Learning a Minibinder Interface One Step at a Time

The target is a DUF6894 domain-containing protein from Lichenibacterium; the sequence used here may be one domain of it. Structures and outcomes alike are computed: each result is a predicted shift in binding, and nothing has been measured.

Target sequence: MPRYFFHRTDGDFDPDREGTELPNLNAARLEAIRYAAETVKDSPDQIWSSTPFRIEVSDDTGMLLSTVIILEIEAPAARGLRGSQVPDFAGR

The binder is a minibinder of 86 residues.

Starting design: SRAKFFIIFSNGGIRILPPEPGSAEDYEAFKPGLKKIKKQVKETYERHPGKNKEKAKKSEKKDVAPIDKAIAEVARLAKEAKKKEQ

Predicted structure:
Amino acid sequence: MPRYFFHRTDGDFDPDREGTELPNLNAARLEAIRYAAETVKDSPDQIWSSTPFRIEVSDDTGMLLSTVIILEIEAPAARGLRGSQVPDFAGR
Amino acid sequence: SRAKFFIIFSNGGIRILPPEPGSAEDYEAFKPGLKKIKKQVKETYERHPGKNKEKAKKSEKKDVAPIDKAIAEVARLAKEAKKKEQ
Repeated sequence: MPRYFFHRTDGDFDPDREGTELPNLNAARLEAIRYAAETVKDSPDQIWSSTPFRIEVSDDTGMLLSTVIILEIEAPAARGLRGSQVPDFAGR
Repeated sequence: SRAKFFIIFSNGGIRILPPEPGSAEDYEAFKPGLKKIKKQVKETYERHPGKNKEKAKKSEKKDVAPIDKAIAEVARLAKEAKKKEQ
């Protein structure tokens, strides 16, 4: 099976040096999405406005195959609420 | 009165969540975020160039095109929202 490398950027670049054997590119794309989703789910207080969250998938030749990027934008209305509580479900 | 939006790039596509921004100001706030996403995508191609430069350039163009379309669409929607607010 081909080997795919799942590199993470979340402030700092964290290269995947081990890799994962997966049957094909579609499997690797799905795994990148799962990785990103698990990170967002496990870190709900994380802020990605200046340093977006990235997953970069490469093959064993070093070629980029897929990219997932998550960027957070503060809504303009929320700028006036810094001293007030925003509801816990801001991402509804 | 949304507190946050997320711009997500995956599989050559752009999504903004939640999907219904409420104002022209919301649309204007997306533009610099989309430009940041475009820069980020170009950086990933620079980090992982591989052996086939022609294929990499073709893939980069395919990833960038929907971002450019999103920037143009956001500008149009901001203008439309401004007219409705008058």

In the modelled complex, the binder lays its first strand, residues 4 to 10, along a target strand running from V68 to E72. Backbone hydrogen bonds join binder F5, I7 and F9 to target I73, L71 and I69, while binder A3 makes another to A75. Binder K4 forms a salt bridge with target E72. The first helix crosses the same face: its I37 covers target I69 and L71, and its E43 and R47 pair with target R54 and E56. Just after that helix, loop residue H48 sits among target H7, E56 and L64. At each step below, substitutions are tried on the parent sequence, meaning the best design so far.

1. What happens when I7->V/N11->Q/V41->A are made together, touching the middle of the first strand, the loop after it and the first helix? Result: the modelled interface deteriorates sharply, and the parent sequence stays as it was. Binder I7 had paired its backbone with target L71 and packed against I73. N11 sat close to target R29, I33, S66 and T67, and V41 lay near I69. With the substitutions, the model settles on no dependable pose, so new contacts cannot be read. Valine and alanine are smaller than the residues they replace, so lost hydrophobic bulk may contribute, but the three changes cannot be separated.

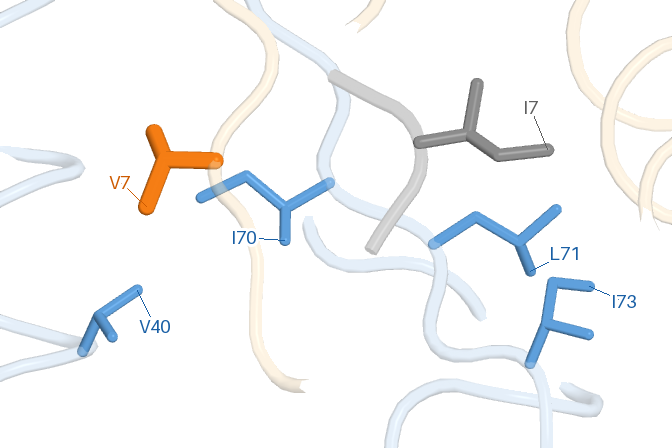
I7->V on the binder, old side chain gray and new one orange, laid onto the earlier design's pose beside target residues V40, I70, L71 and I73 in blue. These views use one predicted model apiece and draw its polar contacts as dashes; a bond that most other predictions lack is treated as absent in the text.

2. Does the end of the first strand accept S10->V/N11->S, one residue gaining a hydrophobic side chain and its neighbor a small polar one? Result: the modelled interface deteriorates sharply, so the parent sequence is kept. On paper the local contacts grow. Binder V10 still covers target V68 and adds I33, while S11 packs against S66 and forms hydrogen bonds with T67 through both its backbone and its side chain. Elsewhere, binder H48 loses its backbone hydrogen bond with target L64. That single loss hardly accounts for so large a drop, and the contacts leave the result unexplained.

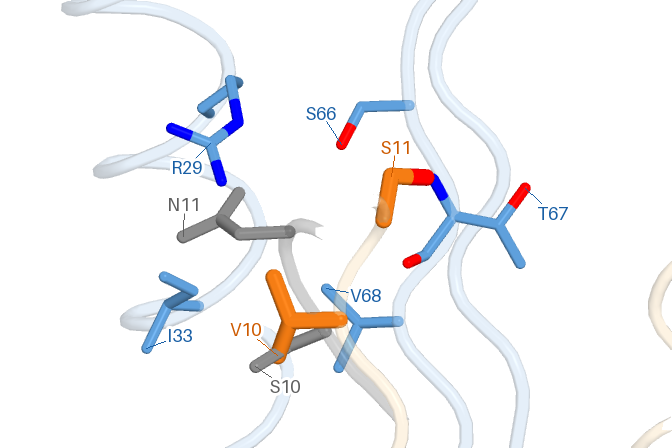
S10->V and N11->S on the binder, with target residues R29, I33, S66, T67 and V68.

3. How does the design respond to H48->F/A56->S, the first in the loop after helix 1 and the second in helix 2? Result: the modelled interface improves plainly, and both substitutions join the parent sequence. Binder F48 keeps the packing H48 had on target H7, E56 and L64, but gives up a hydrogen bond to E56 and the backbone one with L64. Position 56 has no steady target contact before or after. Nearby, binder Q40 reaches I69, and T44 exchanges its hydrogen bond to T67 for ones to R54 and E56. A likely reason is that a hydrophobic aromatic ring suits L64 better than histidine does, though the pair was not tested apart.

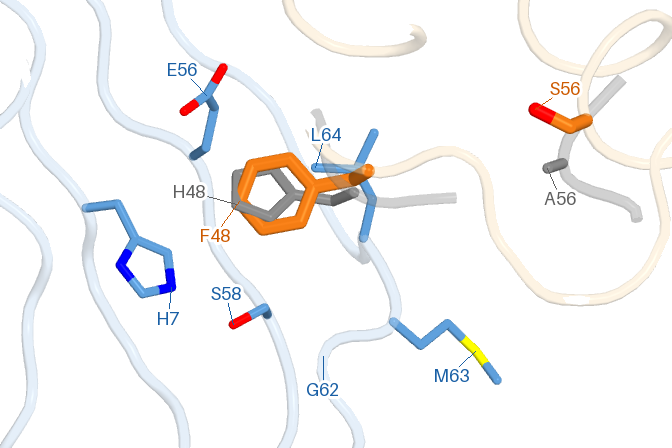
H48->F and A56->S on the binder, with target residues H7, E56, S58, G62, M63 and L64.

4. Three helix 1 residues change next: K36->I/E43->D/T44->S. Is that face of the helix better off? Result: the modelled interface improves plainly again, and all three are carried forward. Binder I36 still packs on target L71, without the hydrogen bond K36 made to the backbone of S50. D43 only comes near R54, where E43 had a salt bridge. S44 keeps hydrogen bonds to R54 and E56 but no longer packs on T67. Meanwhile binder F48 gains packing on F13 and G62 and regains its backbone hydrogen bond with L64. Isoleucine is a natural match for leucine, which may help at position 36, but no single substitution can be credited.

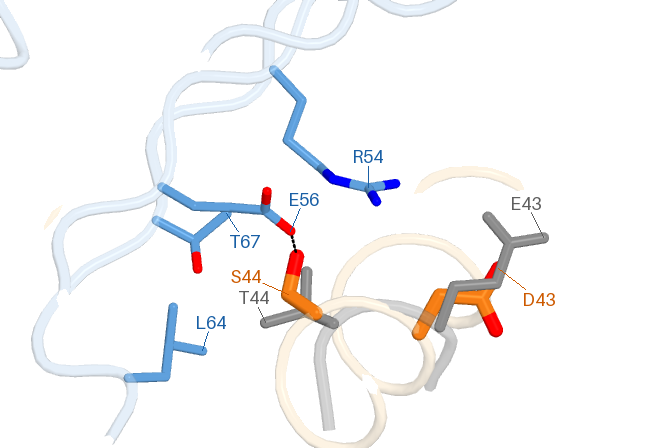
E43->D and T44->S on the binder, with target residues R54, E56, L64 and T67.

5. What do A3->L/I37->V do, one enlarging a residue just before the first strand and the other trimming one in helix 1? Result: the modelled interface holds about level, and the parent sequence is unchanged. Binder L3 keeps the backbone hydrogen bond with target A75 and adds packing on A78. V37 still covers I69 and L71, as I37 did. Both positions stay hydrophobic, which probably explains why so little moves.

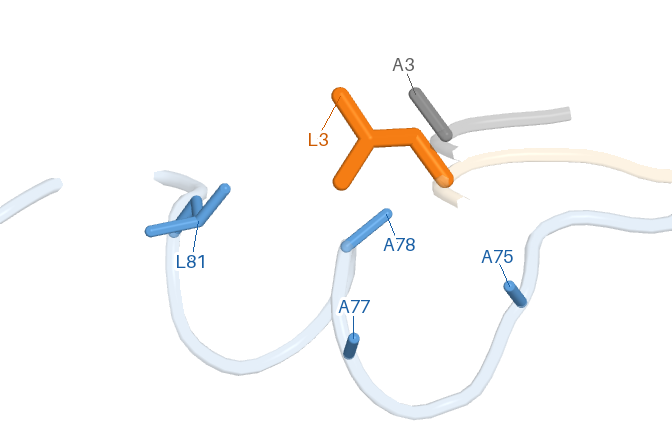
A3->L on the binder, with target residues A75, A77, A78 and L81.

6. Can the design take F5->Y/K55->L, in the first strand and in helix 2? Result: the modelled interface stays roughly where it was, so the parent sequence is retained. Binder Y5 keeps its backbone hydrogen bond with target I73 and its packing on A75, but loses side-chain packing on I73 and P76. L55 rests on M63 just as K55 did, while binder F30 lets go of I73. Tyrosine keeps the aromatic ring, a plausible reason the strand tolerates it.

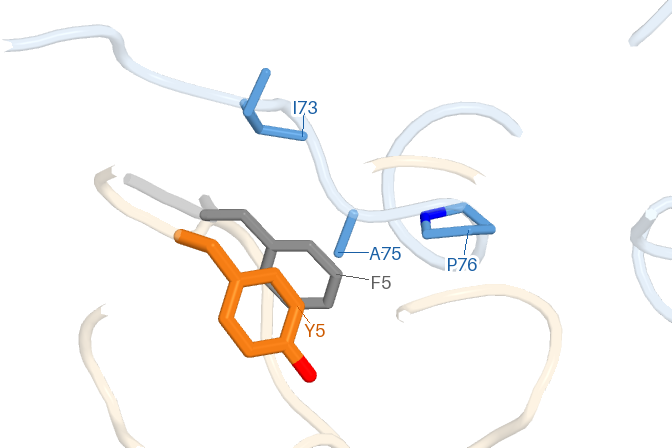
F5->Y on the binder, with target residues I73, A75 and P76.

7. Suppose the aromatic residue late in the first strand becomes aliphatic and an acidic helix 1 residue becomes polar: F9->I/D26->S. Does the binder hold its place? Result: the modelled interface deteriorates sharply, and the parent sequence stands. Binder F9 had packed on target T67 and I69 and paired its backbone with I69; I9 has neither and leans on I33 instead. D26 was only near P76, and S26 is no closer. The whole pose shifts, with binder K4 taking the backbone hydrogen bond to I73 that F5 had held. The likely reason is that isoleucine lacks the broad ring of phenylalanine, though D26->S came along too.

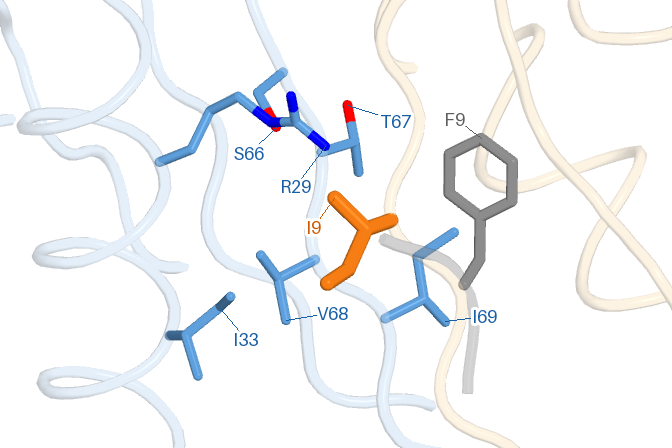
F9->I on the binder, with target residues R29, I33, S66, T67, V68 and I69.

8. Now K4->S/S44->A remove a charge from the start of the first strand and a hydroxyl from helix 1. What follows? Result: the modelled interface is about level, and the parent sequence remains. Binder S4 replaces the salt bridge to target E72 with a hydrogen bond and also touches W48. A44 loses the hydrogen bonds to R54 and E56 but packs on both, and on L64. Binder F5 loses packing on I73 and P76, while F6 gains I47. Serine is polar enough to keep a partner in E72, which may soften the loss of charge.

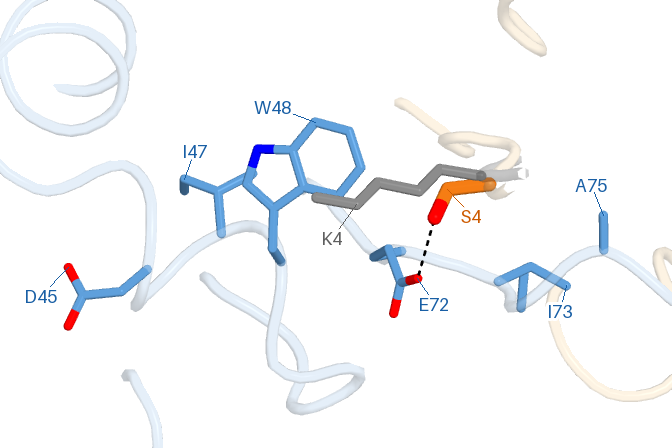
K4->S on the binder, with target residues D45, I47, W48, E72, I73 and A75.

9. How does the complex fare with F9->L/A29->E, a leucine in the strand and an acidic residue in helix 1? Result: the modelled interface deteriorates sharply, and neither substitution is kept. Binder L9 merely approaches target S66 and T67, losing the packing on I69 and the backbone hydrogen bond there. E29 still packs on P76, as A29 did. The pose shifts, and binder F5 loses its backbone hydrogen bond with I73. Leucine, like isoleucine, has no aromatic ring to cover this patch, which probably matters, although A29->E cannot be excluded.

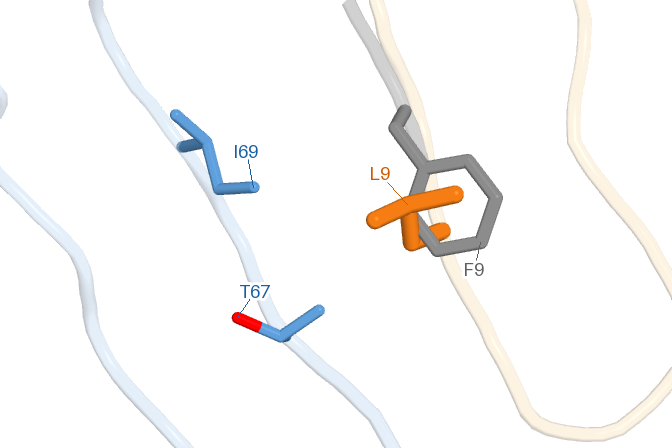
F9->L on the binder, with target residues T67 and I69.

10. Would K4->L/S10->H/F48->V work, with two changes in the first strand and one in the loop after helix 1? Result: the modelled interface deteriorates sharply, leaving the parent sequence in place. No reliable pose emerges, so only the old contacts can be described: binder K4 in its salt bridge with target E72, S10 against V68, and F48 amid H7, F13, E56, S58, G62 and L64. Valine is much smaller than phenylalanine and would fill less of that last site, one possible cause among three substitutions.

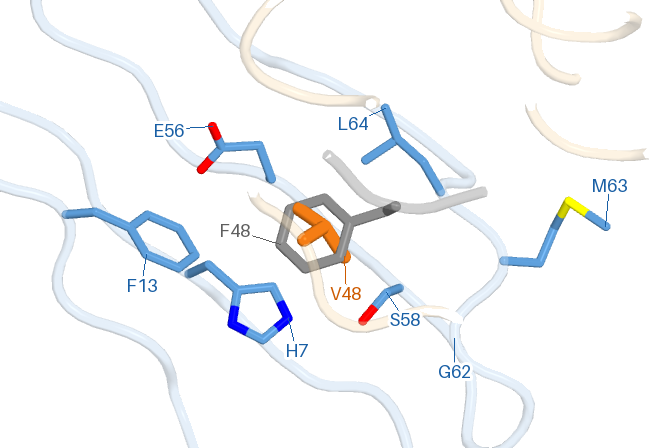
F48->V on the binder, with target residues H7, F13, E56, S58, G62, M63 and L64.

11. What if F6->K/F48->L/N52->T put a charge in the first strand and a leucine and a threonine in the loop after helix 1? Result: the modelled interface deteriorates sharply, and the parent sequence persists. Binder F6 had packed on target E72; K6 finds no lasting contact, despite its opposite charge. L48 keeps most of F48's contacts, including the backbone hydrogen bond with L64, but loses F13. T52 loses N52's slight approach to M63. Binder F9 also loses its backbone hydrogen bond with I69. Trading a hydrophobic ring for a charged chain at position 6 is a reasonable suspect, but not an isolated one.

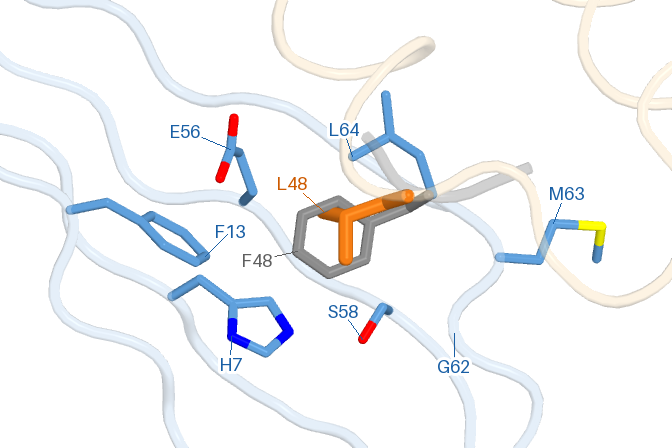
F48->L on the binder, with target residues H7, F13, E56, S58, G62, M63 and L64.

12. F5->Y returns, this time with S10->T, so both changes lie in the first strand. Does the new partner matter? Result: the modelled interface again holds about level, and the parent sequence is not replaced. Binder Y5 keeps its backbone hydrogen bond with target I73 and its packing on I73 and A75, losing only P76. T10 sits near T67 and V68 without settling firmly on either. Both substitutions are mild, preserving a ring at one position and a hydroxyl at the other, which fits the small effect.

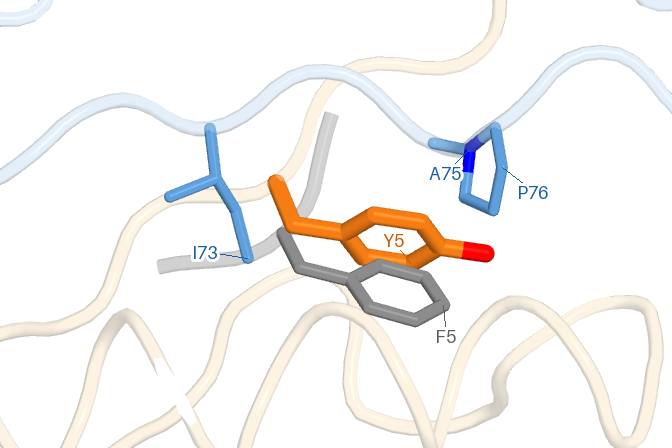
F5->Y on the binder, with target residues I73, A75 and P76.

13. Do N11->M/F48->I, two hydrophobic choices in separate loops, strengthen the contact? Result: the modelled interface deteriorates sharply, and the parent sequence is kept. Binder M11 does pack on target R29 and I33, and D43 regains a salt bridge with R54. Yet I48 retains only H7, E56 and L64, losing F13, S58, G62 and the backbone hydrogen bond with L64. Binder F5 also loses packing on I73 and P76. Isoleucine's lack of an aromatic ring may explain the thinner contact at 48, but N11->M shares the outcome.

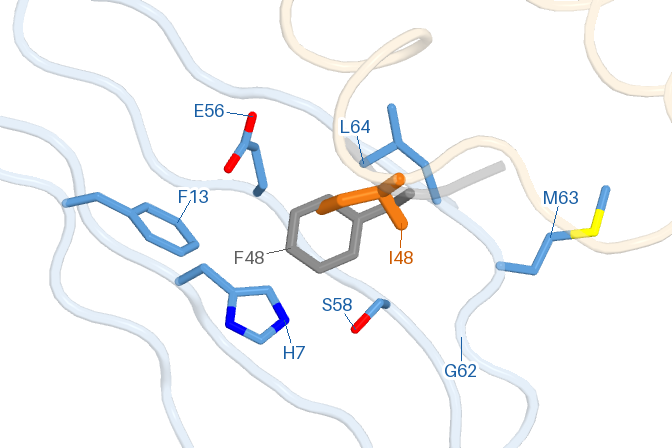
F48->I on the binder, with target residues H7, F13, E56, S58, G62, M63 and L64.

14. How does helix 1 cope with A29->S/I37->P? Result: the modelled interface deteriorates sharply, and the parent sequence continues unaltered. Binder A29 had packed on target P76, and I37 on I69 and L71; with the substitutions, the model gives no pose worth trusting. Proline fits poorly inside a helix, so I37->P is the likelier cause, though A29->S was not tested separately.

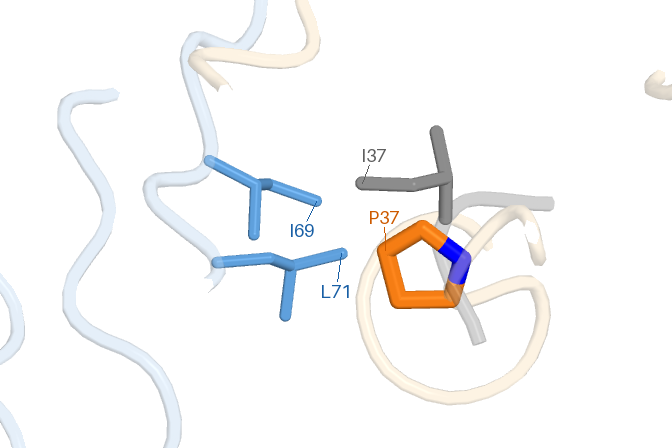
I37->P on the binder, with target residues I69 and L71.

15. Can larger aromatic residues serve at two contact positions, with K4->Y in the first strand and I37->F in helix 1? Result: the modelled interface deteriorates sharply, so the parent sequence stays. Binder Y4 gives up the salt bridge with target E72 and only nears I73. F37 keeps I69 but loses L71. Binder F5 loses its backbone hydrogen bond with I73 and its packing on A75 and P76. Tyrosine carries no charge to answer E72, which may contribute, but the two substitutions are not separated.

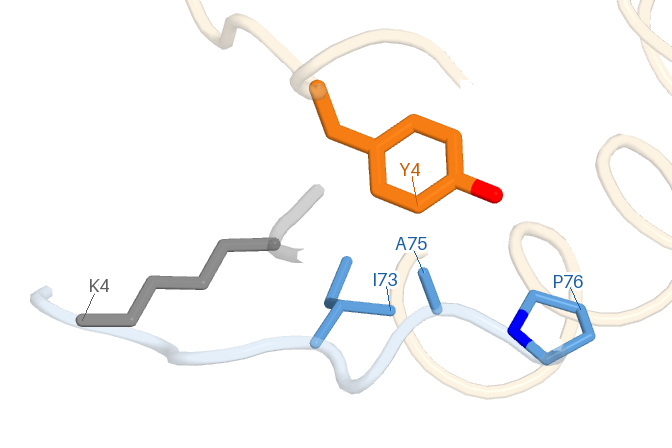
K4->Y on the binder, with the old binder laid onto the new pose, and target residues I73, A75 and P76.

16. What becomes of the first strand when F6->V/F9->V remove two rings, joined by N52->I in the loop after helix 1? Result: the modelled interface deteriorates sharply, and the parent sequence is untouched. Binder V6 loses its packing on target E72 and only skirts I70 and L71. V9 loses I69 entirely, backbone hydrogen bond included, and I52 has no steady contact. The pose shifts, and binder K4 drops E72. Valine is far smaller than phenylalanine, a probable factor at both strand positions.

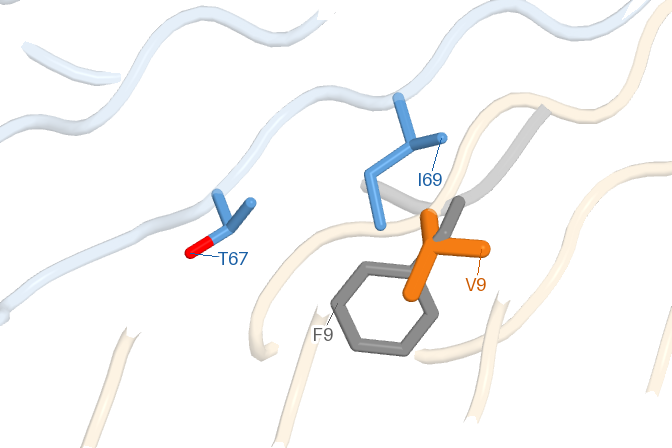
F9->V on the binder, with target residues T67 and I69.

17. Finally for the helix and its following loop, how do I37->V/S44->A/F48->L behave together? Result: the modelled interface deteriorates plainly, though less than in the sharpest drops, and the parent sequence holds. Binder V37 keeps target I69 and L71. A44 loses its hydrogen bonds to R54 and E56 and its packing on L64. L48 keeps its backbone hydrogen bond with L64 but loses F13, and binder I8 lets go of I70. I37->V and S44->A each appeared in a step that stayed level, so the missing ring at 48 is a fair suspect, not a proven one.

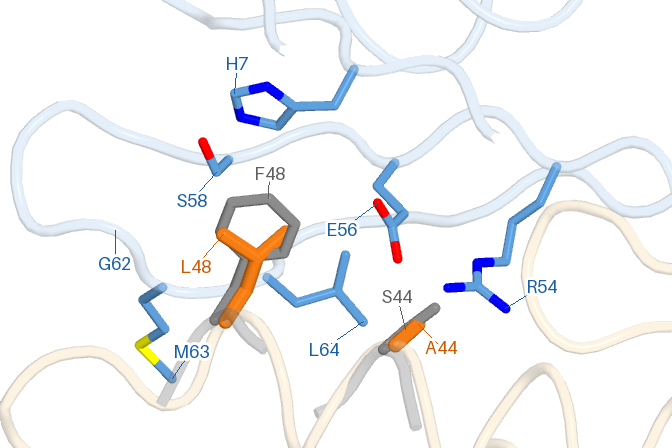
S44->A and F48->L on the binder, with target residues H7, R54, E56, S58, G62, M63 and L64.

The best design is the parent sequence as it stood after step 4, with I36, D43, S44, F48 and S56. It is predicted to bind better than the starting design, and its modelled interface is confident.

Final design: SRAKFFIIFSNGGIRILPPEPGSAEDYEAFKPGLKIIKKQVKDSYERFPGKNKEKSKKSEKKDVAPIDKAIAEVARLAKEAKKKEQ

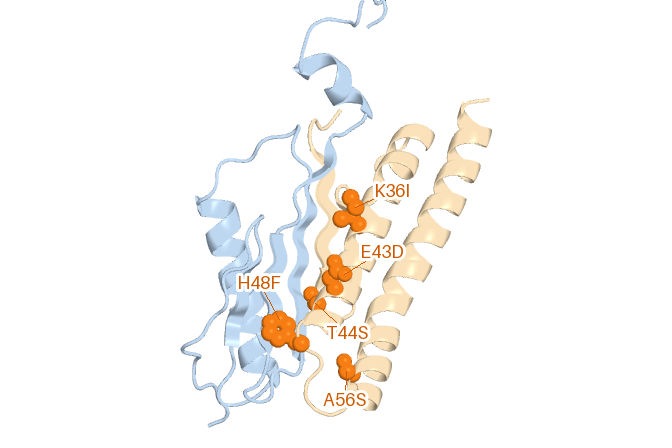
The whole final complex, target pale blue and binder pale orange, with the side chains that differ from the start as orange spheres.

What this target wants from a binder

The predictions favor a first strand that stays in register with the target strand, through backbone hydrogen bonds from binder F5, I7 and F9 to target I73, L71 and I69. Position 9 should stay phenylalanine: isoleucine, leucine and valine all appear in sharp declines. Position 6 also seems to want its phenylalanine, since lysine and valine fared badly, always in company. Position 5 accepts tyrosine. At position 4, facing target E72, lysine or serine is acceptable, while leucine and tyrosine came with sharp losses.

On the helix, position 37 needs an aliphatic side chain over target I69 and L71; isoleucine and valine serve, and proline is best avoided. Isoleucine at 36 belongs to an improving step. Serine at 44 can hydrogen bond to target R54 and E56, though alanine was tolerated once.

In the loop after the helix, phenylalanine at 48 is the favored choice among target H7, F13, E56 and L64. Leucine, isoleucine and valine there all coincide with losses, though never alone. Position 11 is best left as asparagine, since every step that changed it declined sharply, for reasons the contacts do not show. At position 10, serine or threonine looks safer than valine or histidine.